Side-chain substitutions at a nanobody interface with PilZ

The starting design was a 124-residue nanobody (VHH) that set all three of its complementarity-determining regions (CDRs) against a surface formed mainly of β-strands on the pilus assembly protein PilZ from Sphingomonadaceae. All structures and binding effects described here came from computation rather than measurement. Residues are numbered sequentially along each chain, not by an antibody scheme.

Target sequence: MSIASALGFRSRPDARQGGSRTRVLLQASLLANGRPMRVHLLDLSGSGALGHGDDPPQPGEIVWLVCKGSEILARTAWVRGNRFGLAFDTALPSAKLGPLLSEGRRALEAGGQTPAFA

Starting nanobody: QVQLVESGGGLVQPGGSLRLSCAASGFTSIIANYAWFRQAPGKEREGVSWLSLLEGKTTYVDSVKDRFTISRHNANNTVYLQMNMLKPEDTAIYYCAARASVRPPRSSSEYDYWGQGTQVTVSS

Folding the sequences together gives this model.
């Protein structure tokens, strides 16, 4: 059974193009076929995300992405090392995306991304 | 969609044990919460045990705590309810339920998929 059949129908054509991805730093959780994992999102758009984790999902896997109270159904589009791409089943409405982008940008800036080597 | 089939019910004496199974099939990738409910004759259906797959957390109604254990085997998409130290008060039809949401509900009205039930009878 395809994801479109399980969720009703294929996502409508995406008239809202996925615009530019925004760099973020967001802690999130995935549930991939009964296997929970903690991940970070490194960029985010209305149609997808770039994730990083020590135990990434498998290519093609349907996952629940949970971030800051939002639960998002996604397909794992690709996996390379500890990075993976997620394609959201339904594009995020602006009301959900905006707060996530704002929080992710603040976390990125507050976290410094600068290693504490000195 | 998702189908749930319970098995493992039966007649057992007080103090005995049973293990219920709930085999999930279909598009189970969207399931993030499982629960067991039960309904005794003449009573309302009540929650017994809950399993959140995302949090890996199990919870129980007080009357079965330390006697019942919910678990899941990922390889065969089967959820179990191990029932020990059974009492006549545990006599009921037991139902497996599942939800396609990561938020762990307790109310039966929040579950999307249900099995047909399996009878457990504990004779005094």
């Amino acid at each position: 059974m395809s994801i479109a059949s399980a969720l009703g129908f294929r996502s409508r054509p995406d008239a809202r193009q996925g615009g530019s991805r925004t760099r973020v730093l967001l802690q999130a959780s995935l549930l991939a076929n009964g296997r929970p994992m903690r991940v970070h999102l490194l960029d985010l758009s209305g149609s997808g995300a770039l994730g990083h984790g020590d135990d990434p999902p498998q290519p093609g896997e349907i996952v629940w992405l949970v971030c800051k109270g939002s639960e998002i159904l996604a397909r794992t589009a690709w996996v390379r090392g500890n990075r993976f791409g997620l394609a959201f089943d339904t594009a995020l409405p602006s009301a959900k995306l905006g707060p996530l982008l704002s929080e992710g940008r603040r976390a990125l800036e507050a976290g410094g991304q600068t290693p504490a080597f000195a | 969609q998702v189908q749930l089939v319970e098995s493992g019910g039966g007649l057992v004496q007080p103090g005995g044990s049973l293990r219920l199974s709930c085999a999930a099939s279909g598009f189970t990738s969207i399931i993030a919460n499982y629960a067991w409910f039960r309904q005794a004759p003449g009573k309302e259906r009540e929650g017994v045990s809950w399993l959140s797959l995302l949090e890996g957390k199990t919870t129980y109604v007080d009357s079965v705590k330390d006697r019942f254990t919910i678990s899941r085997h990922n390889a065969n998409n089967t959820v179990y309810l191990q029932m020990n130290m059974l009492k006549p008060e545990d006599t009921a039809i037991y139902y497996c339920a599942a939800r396609a949401s990561v938020r762990p509900p307790r109310s039966s009205s929040e579950y999307d998929y249900w099995g047909q039930g399996t009878q457990v009878t504990v004779s005094s």

In CDR1, Phe27 lay against target Ile3 and Ile62, while Ile30 met target Leu73 and made a backbone hydrogen bond to Trp64. In CDR2, Leu53 and Leu54 rested on target Leu31 and Val66, respectively. Framework Asn74 hydrogen-bonded to the backbone of target Asn33. In CDR3, Ser101 and the backbone of Val102 hydrogen-bonded to target Glu71, and the valine also nestled against target Trp64, Val66 and Glu71. Each step substituted nanobody residues in the parent, the best design up to that point, and was compared with it.

The first step, Leu53Phe, was predicted to weaken binding greatly. The leucine had rested on target Leu31, whereas the variant could not be placed reliably. A rigid aromatic ring may have been too bulky for that spot.

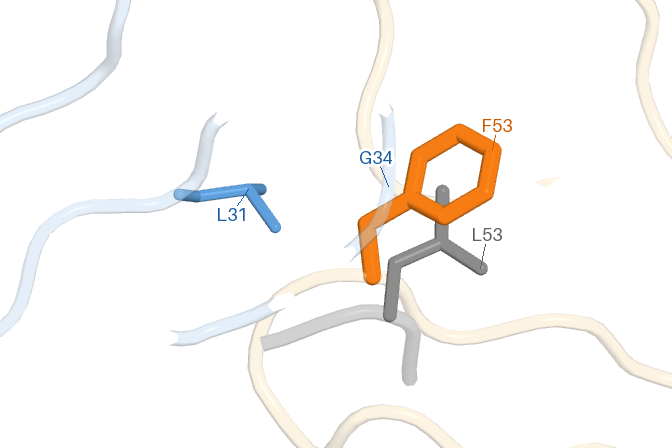
Leu53Phe is shown near target Leu31 and Gly34, with the old side chain gray, the new one orange and target residues blue. Here and below, any dashes link polar atoms that lie close in one sampled model; the text goes by what most predictions agree on, which may be fewer bonds.

Ile31Met in CDR1 and Ala100Gly in CDR3 together underperformed badly in silico. The original residues had only grazed target Leu31 and Trp64, respectively, so their contacts did not explain why the variant lacked a dependable binding mode.

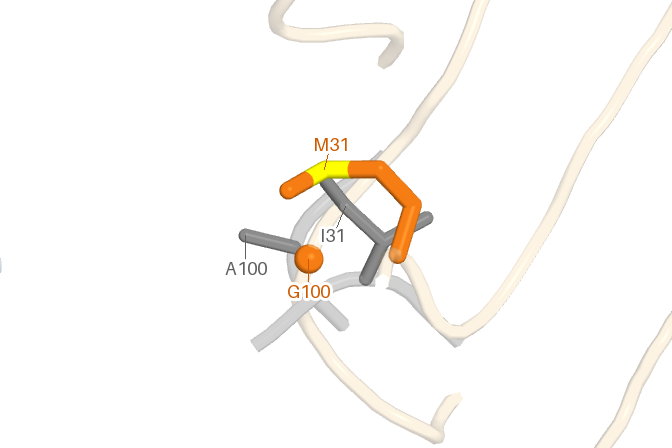
The Ile31Met and Ala100Gly variant is laid onto the parent's pose.

With Ile31Tyr, Leu54Trp and Ala100Arg, predicted affinity decreased sharply, and no convincing complex emerged. All three side chains grew, including the one on target Val66, so crowding was plausible but could not be traced to one position.

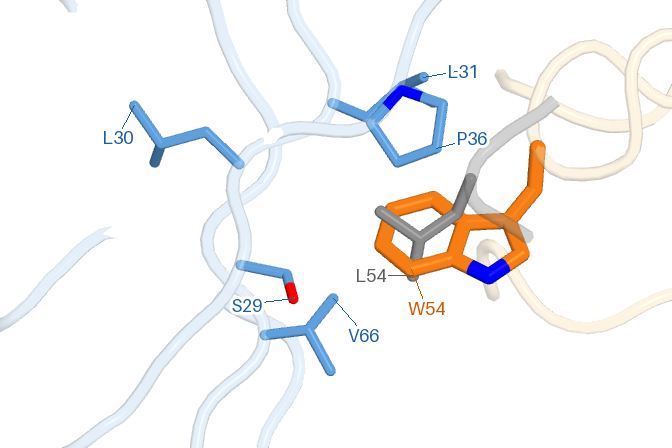
Leu54Trp is shown with target Ser29, Leu31, Pro36 and Val66.

Phe27Leu outperformed the starting design in silico and became the parent. Where the ring had lain against target Ile3 and Ile62, the smaller, still hydrophobic leucine merely brushed that patch. Reduced contact offered no evident reason for the gain.

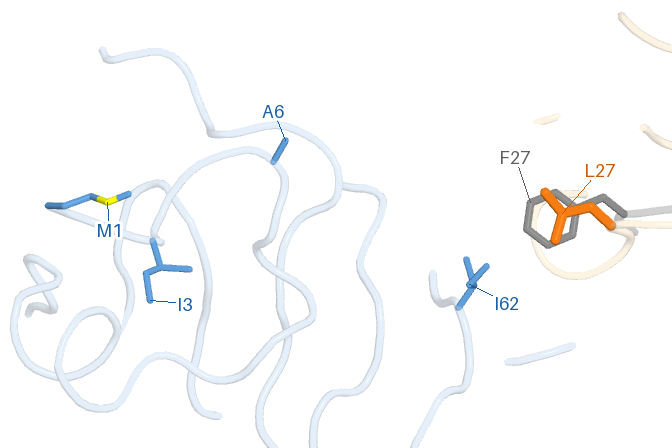
Phe27Leu is shown with target Ile3, Ala6 and Ile62.

Leu54Ile made the modelled interaction much weaker. The parent's leucine sat on target Val66, but its isomer left the nanobody without a reliable placement. Because isoleucine is similarly hydrophobic but branches closer to the backbone, shape probably mattered here.

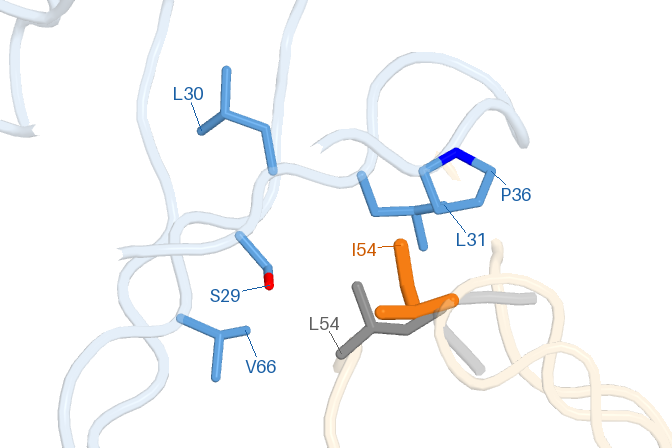
Leu54Ile is overlaid on the parent's pose near target Leu31, Pro36 and Val66.

Combining Leu53Ile, Leu54Ile and Ala100Met was computed to be highly unfavorable. The leucines facing target Leu31 and Val66 were both replaced, and the binding mode became uncertain. Leu54Ile had done as much alone, so little could be learned about its companions.

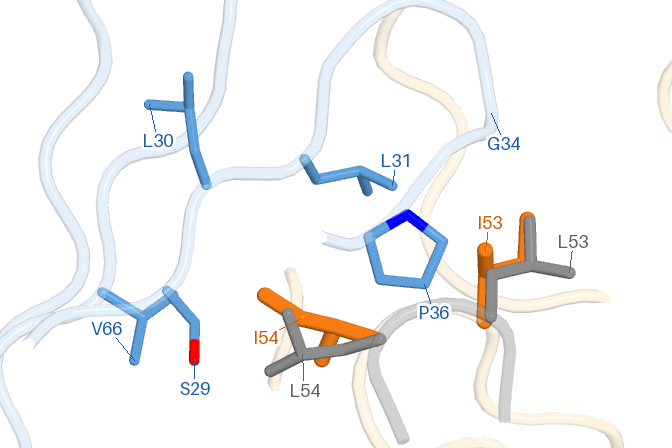
Leu53Ile and Leu54Ile are shown with target Leu31, Gly34, Pro36 and Val66.

Predicted affinity increased with Ala32Gly in CDR1 and Ser101Arg in CDR3, and both were carried forward. The glycine kept alanine's faint contact with target Leu31 but not that with Trp64. The arginine gave up serine's hydrogen bond to target Glu71 and only skimmed Glu71 and Trp64. A positive charge near the glutamate may have helped, although neither substitution was tested alone.

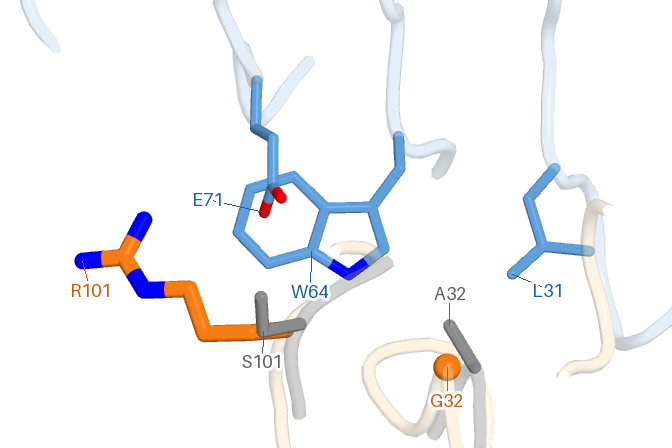
Ser101Arg and Ala32Gly are shown with target Leu31, Trp64 and Glu71.

Leu27Phe, Thr58Ala and Ser109Asp left predicted affinity essentially unchanged, and the parent was retained. The restored phenylalanine lay against target Ile62, where leucine had just grazed Ile3, while nanobody positions 58 and 109 made no persistent contact before or after. Leucine's earlier advantage may have depended on context or been offset here.

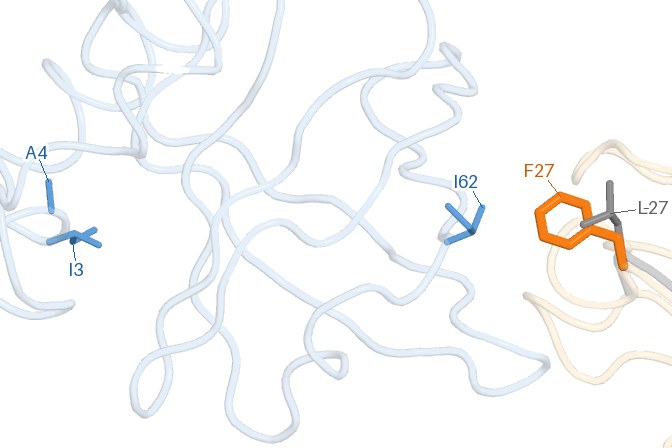
Leu27Phe is shown with target Ile3, Ala4 and Ile62.

The next step, Leu27Val with Leu54Asn and Val102Asp, was predicted to weaken binding severely and gave no trustworthy complex. In the parent, Leu54 touched target Ser29, Pro36 and Val66, and Val102 touched target Trp64, Val66 and Glu71. Polar groups probably suited these largely nonpolar surfaces poorly, and the aspartate may also have been repelled by Glu71.

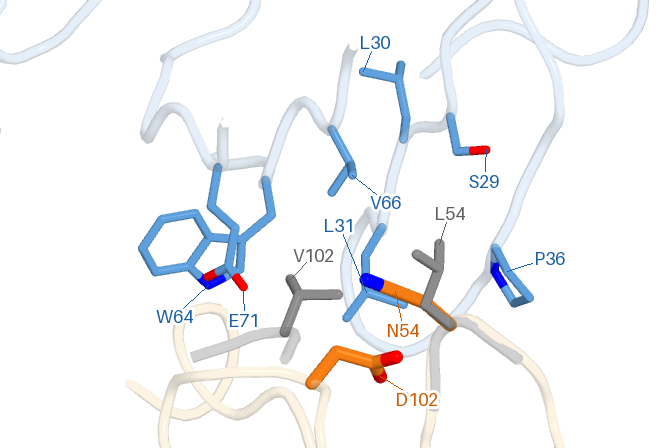
Leu54Asn and Val102Asp are overlaid on the parent's pose near target Pro36, Trp64, Val66 and Glu71.

A variant carrying Ser29Gly, Ile30Tyr and Leu53Ile underperformed by a wide margin in silico. The light contacts of nanobody residue 29 moved from target Ile62 and Trp64 to Asn33 and Gly34. Tyr30 kept the backbone hydrogen bond to target Trp64 but lay on Ile62 instead of Ile3, and Ile53 only brushed target Leu31, Gly34 and Pro36. Elsewhere, Asn74 met target Gly34, Ala100 gained a backbone hydrogen bond to target Trp64, and Arg101 formed a salt bridge with target Glu71. Looser packing on target Leu31 may have contributed to a loss that these additions did not offset.

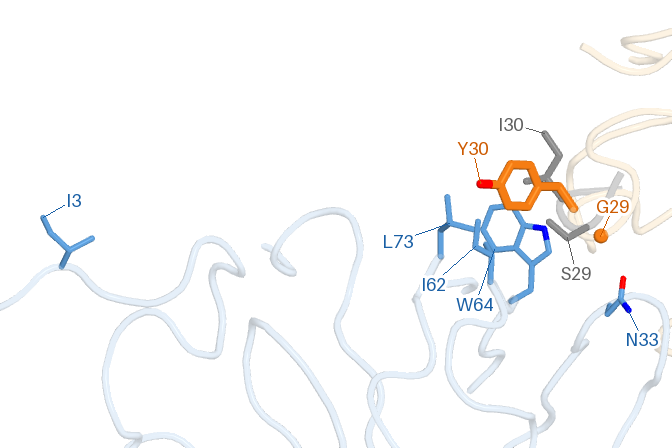
Ile30Tyr and Ser29Gly are shown with target Ile3, Asn33, Ile62 and Trp64.

Leu54Trp, Arg101Phe and Val102Thr decreased predicted affinity steeply, leaving no well-defined binding mode. Added bulk at target Val66, lost charge near Glu71 and a hydroxyl beside Trp64 were all possible causes.

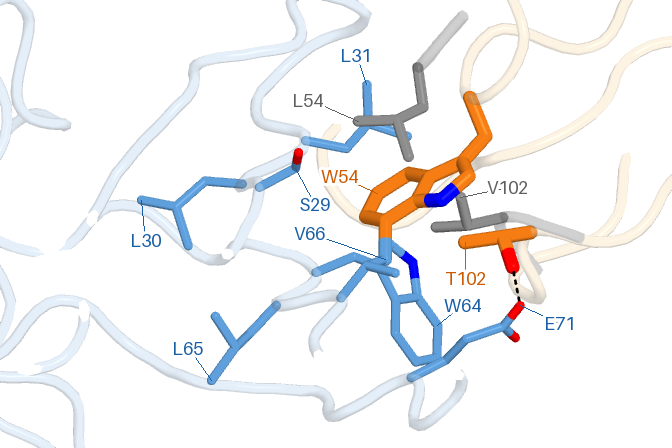
Leu54Trp and Val102Thr are shown with target Leu31, Trp64, Val66 and Glu71.

After Leu27Arg, Ile30Leu and Val102Asn, the modelled interaction became far weaker and the nanobody's placement unreliable. These substitutions put a charge and a reshaped side chain near target Ile3, and an amide where valine had met Trp64 and Val66. The result fitted a preference for nonpolar partners without isolating a cause.

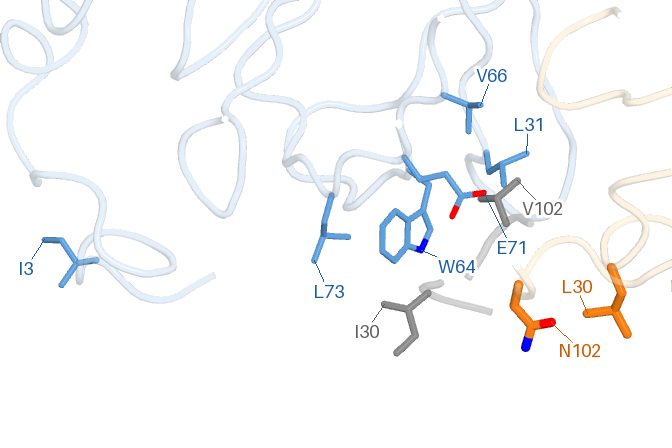
Val102Asn and Ile30Leu are shown with target Ile3, Trp64, Val66 and Glu71.

Gly56Glu, Val102Pro and Arg103Leu were together predicted to strengthen binding, and this variant became the parent. Glu56 in CDR2 reached target Pro36, where glycine had made no lasting contact. Pro102 preserved valine's packing but lost the backbone hydrogen bond to target Glu71, consistent with proline's lack of an amide hydrogen. Leu103 kept arginine's backbone hydrogen bond to target Glu71 and added packing against Val66 and Glu71. Ala100 also gained a backbone hydrogen bond to target Trp64, and Arg101 a salt bridge with target Glu71. A stiffer, more hydrophobic CDR3 may have fitted the strands better, but no single substitution could be credited.

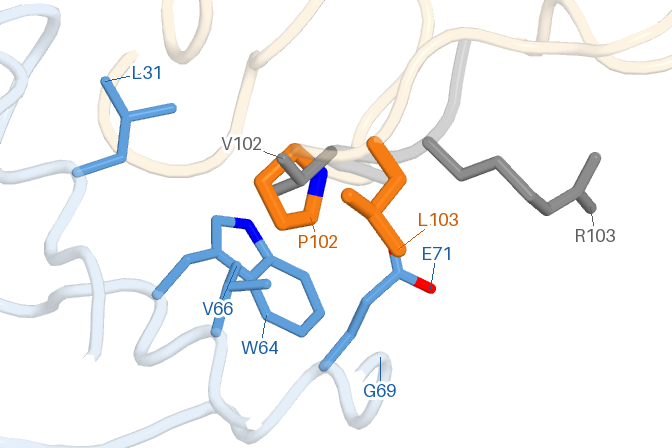
Val102Pro and Arg103Leu are shown with target Trp64, Val66, Gly69 and Glu71.

Leu54Tyr was computed to be unfavorable. The tyrosine still met target Val66 and added Ser29, and Pro102 gained contact with target Leu31. However, Leu53 shifted from target Leu31 to Gly34, and Leu103 lost target Val66. The larger ring seemed to be accommodated at the expense of neighboring hydrophobic contacts.

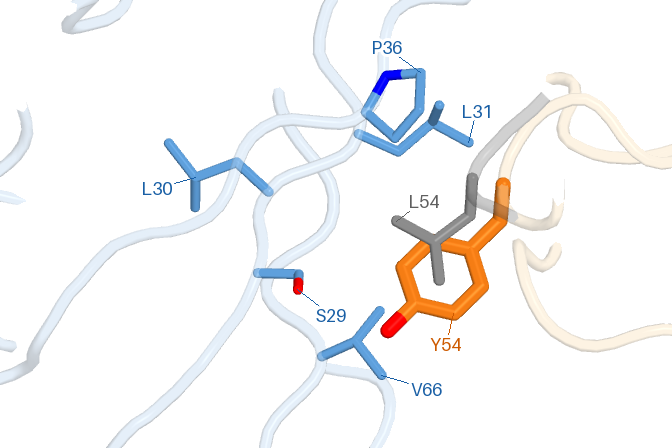
Leu54Tyr is shown with target Ser29, Leu31, Pro36 and Val66.

Leu54Ala, Pro102Thr and Ser108Pro brought a large decrease in predicted affinity. Ala54 no longer reached target Val66 and only grazed Leu31 and Pro36, while Leu103 lost its packing on target Val66 and Glu71. Thr102 stayed against target Trp64 and Val66 and gained hydrogen bonding to Glu71, and nanobody position 108 still made no steady contact. The new hydrogen bonds apparently could not replace the lost packing.

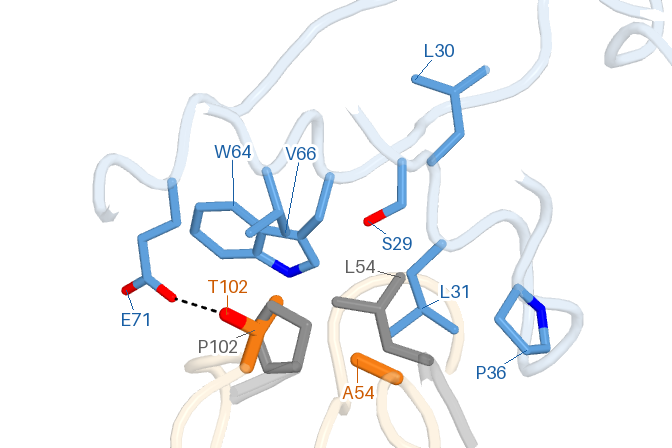
Pro102Thr and Leu54Ala are shown with target Leu31, Trp64, Val66 and Glu71.

The best design overall carried Phe27Leu, Ala32Gly, Gly56Glu, Ser101Arg, Val102Pro and Arg103Leu. It far outperformed the starting nanobody in silico, and its interface was predicted with confidence.

Final nanobody: QVQLVESGGGLVQPGGSLRLSCAASGLTSIIGNYAWFRQAPGKEREGVSWLSLLEEKTTYVDSVKDRFTISRHNANNTVYLQMNMLKPEDTAIYYCAARARPLPPRSSSEYDYWGQGTQVTVSS

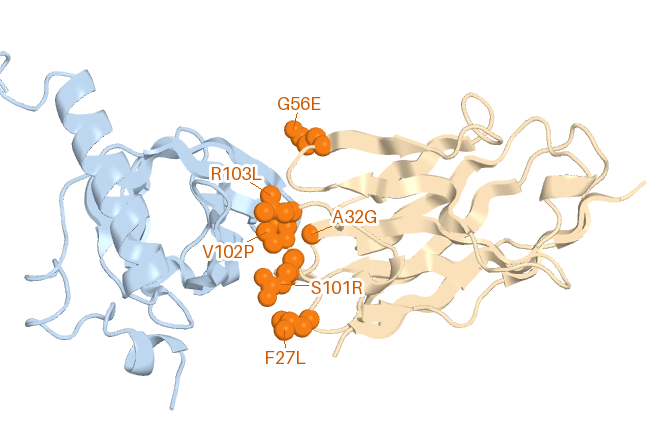
The final complex is shown with the target pale blue, the nanobody pale orange and side chains that differ from the start as orange spheres.

Overall, the predictions favored a binder that covered target Leu31, Trp64 and Val66 with moderately sized nonpolar side chains: leucine at nanobody positions 53, 54 and 103, and proline or valine at 102. Around this core they favored Arg101 paired with target Glu71 and Glu56 against target Pro36, although the changes at 56 and 101 to 103 were assessed only in combinations. Backbone hydrogen bonds tied Ile30 and Ala100 to target Trp64 and Leu103 to target Glu71, while Asn74 held the backbone of target Asn33. The clearest substitutions to avoid were phenylalanine at 53 and isoleucine or tyrosine at 54, each computed to be unfavorable alone. More broadly, every variant that replaced Leu54 or put a polar side chain at position 102 was predicted to bind more weakly.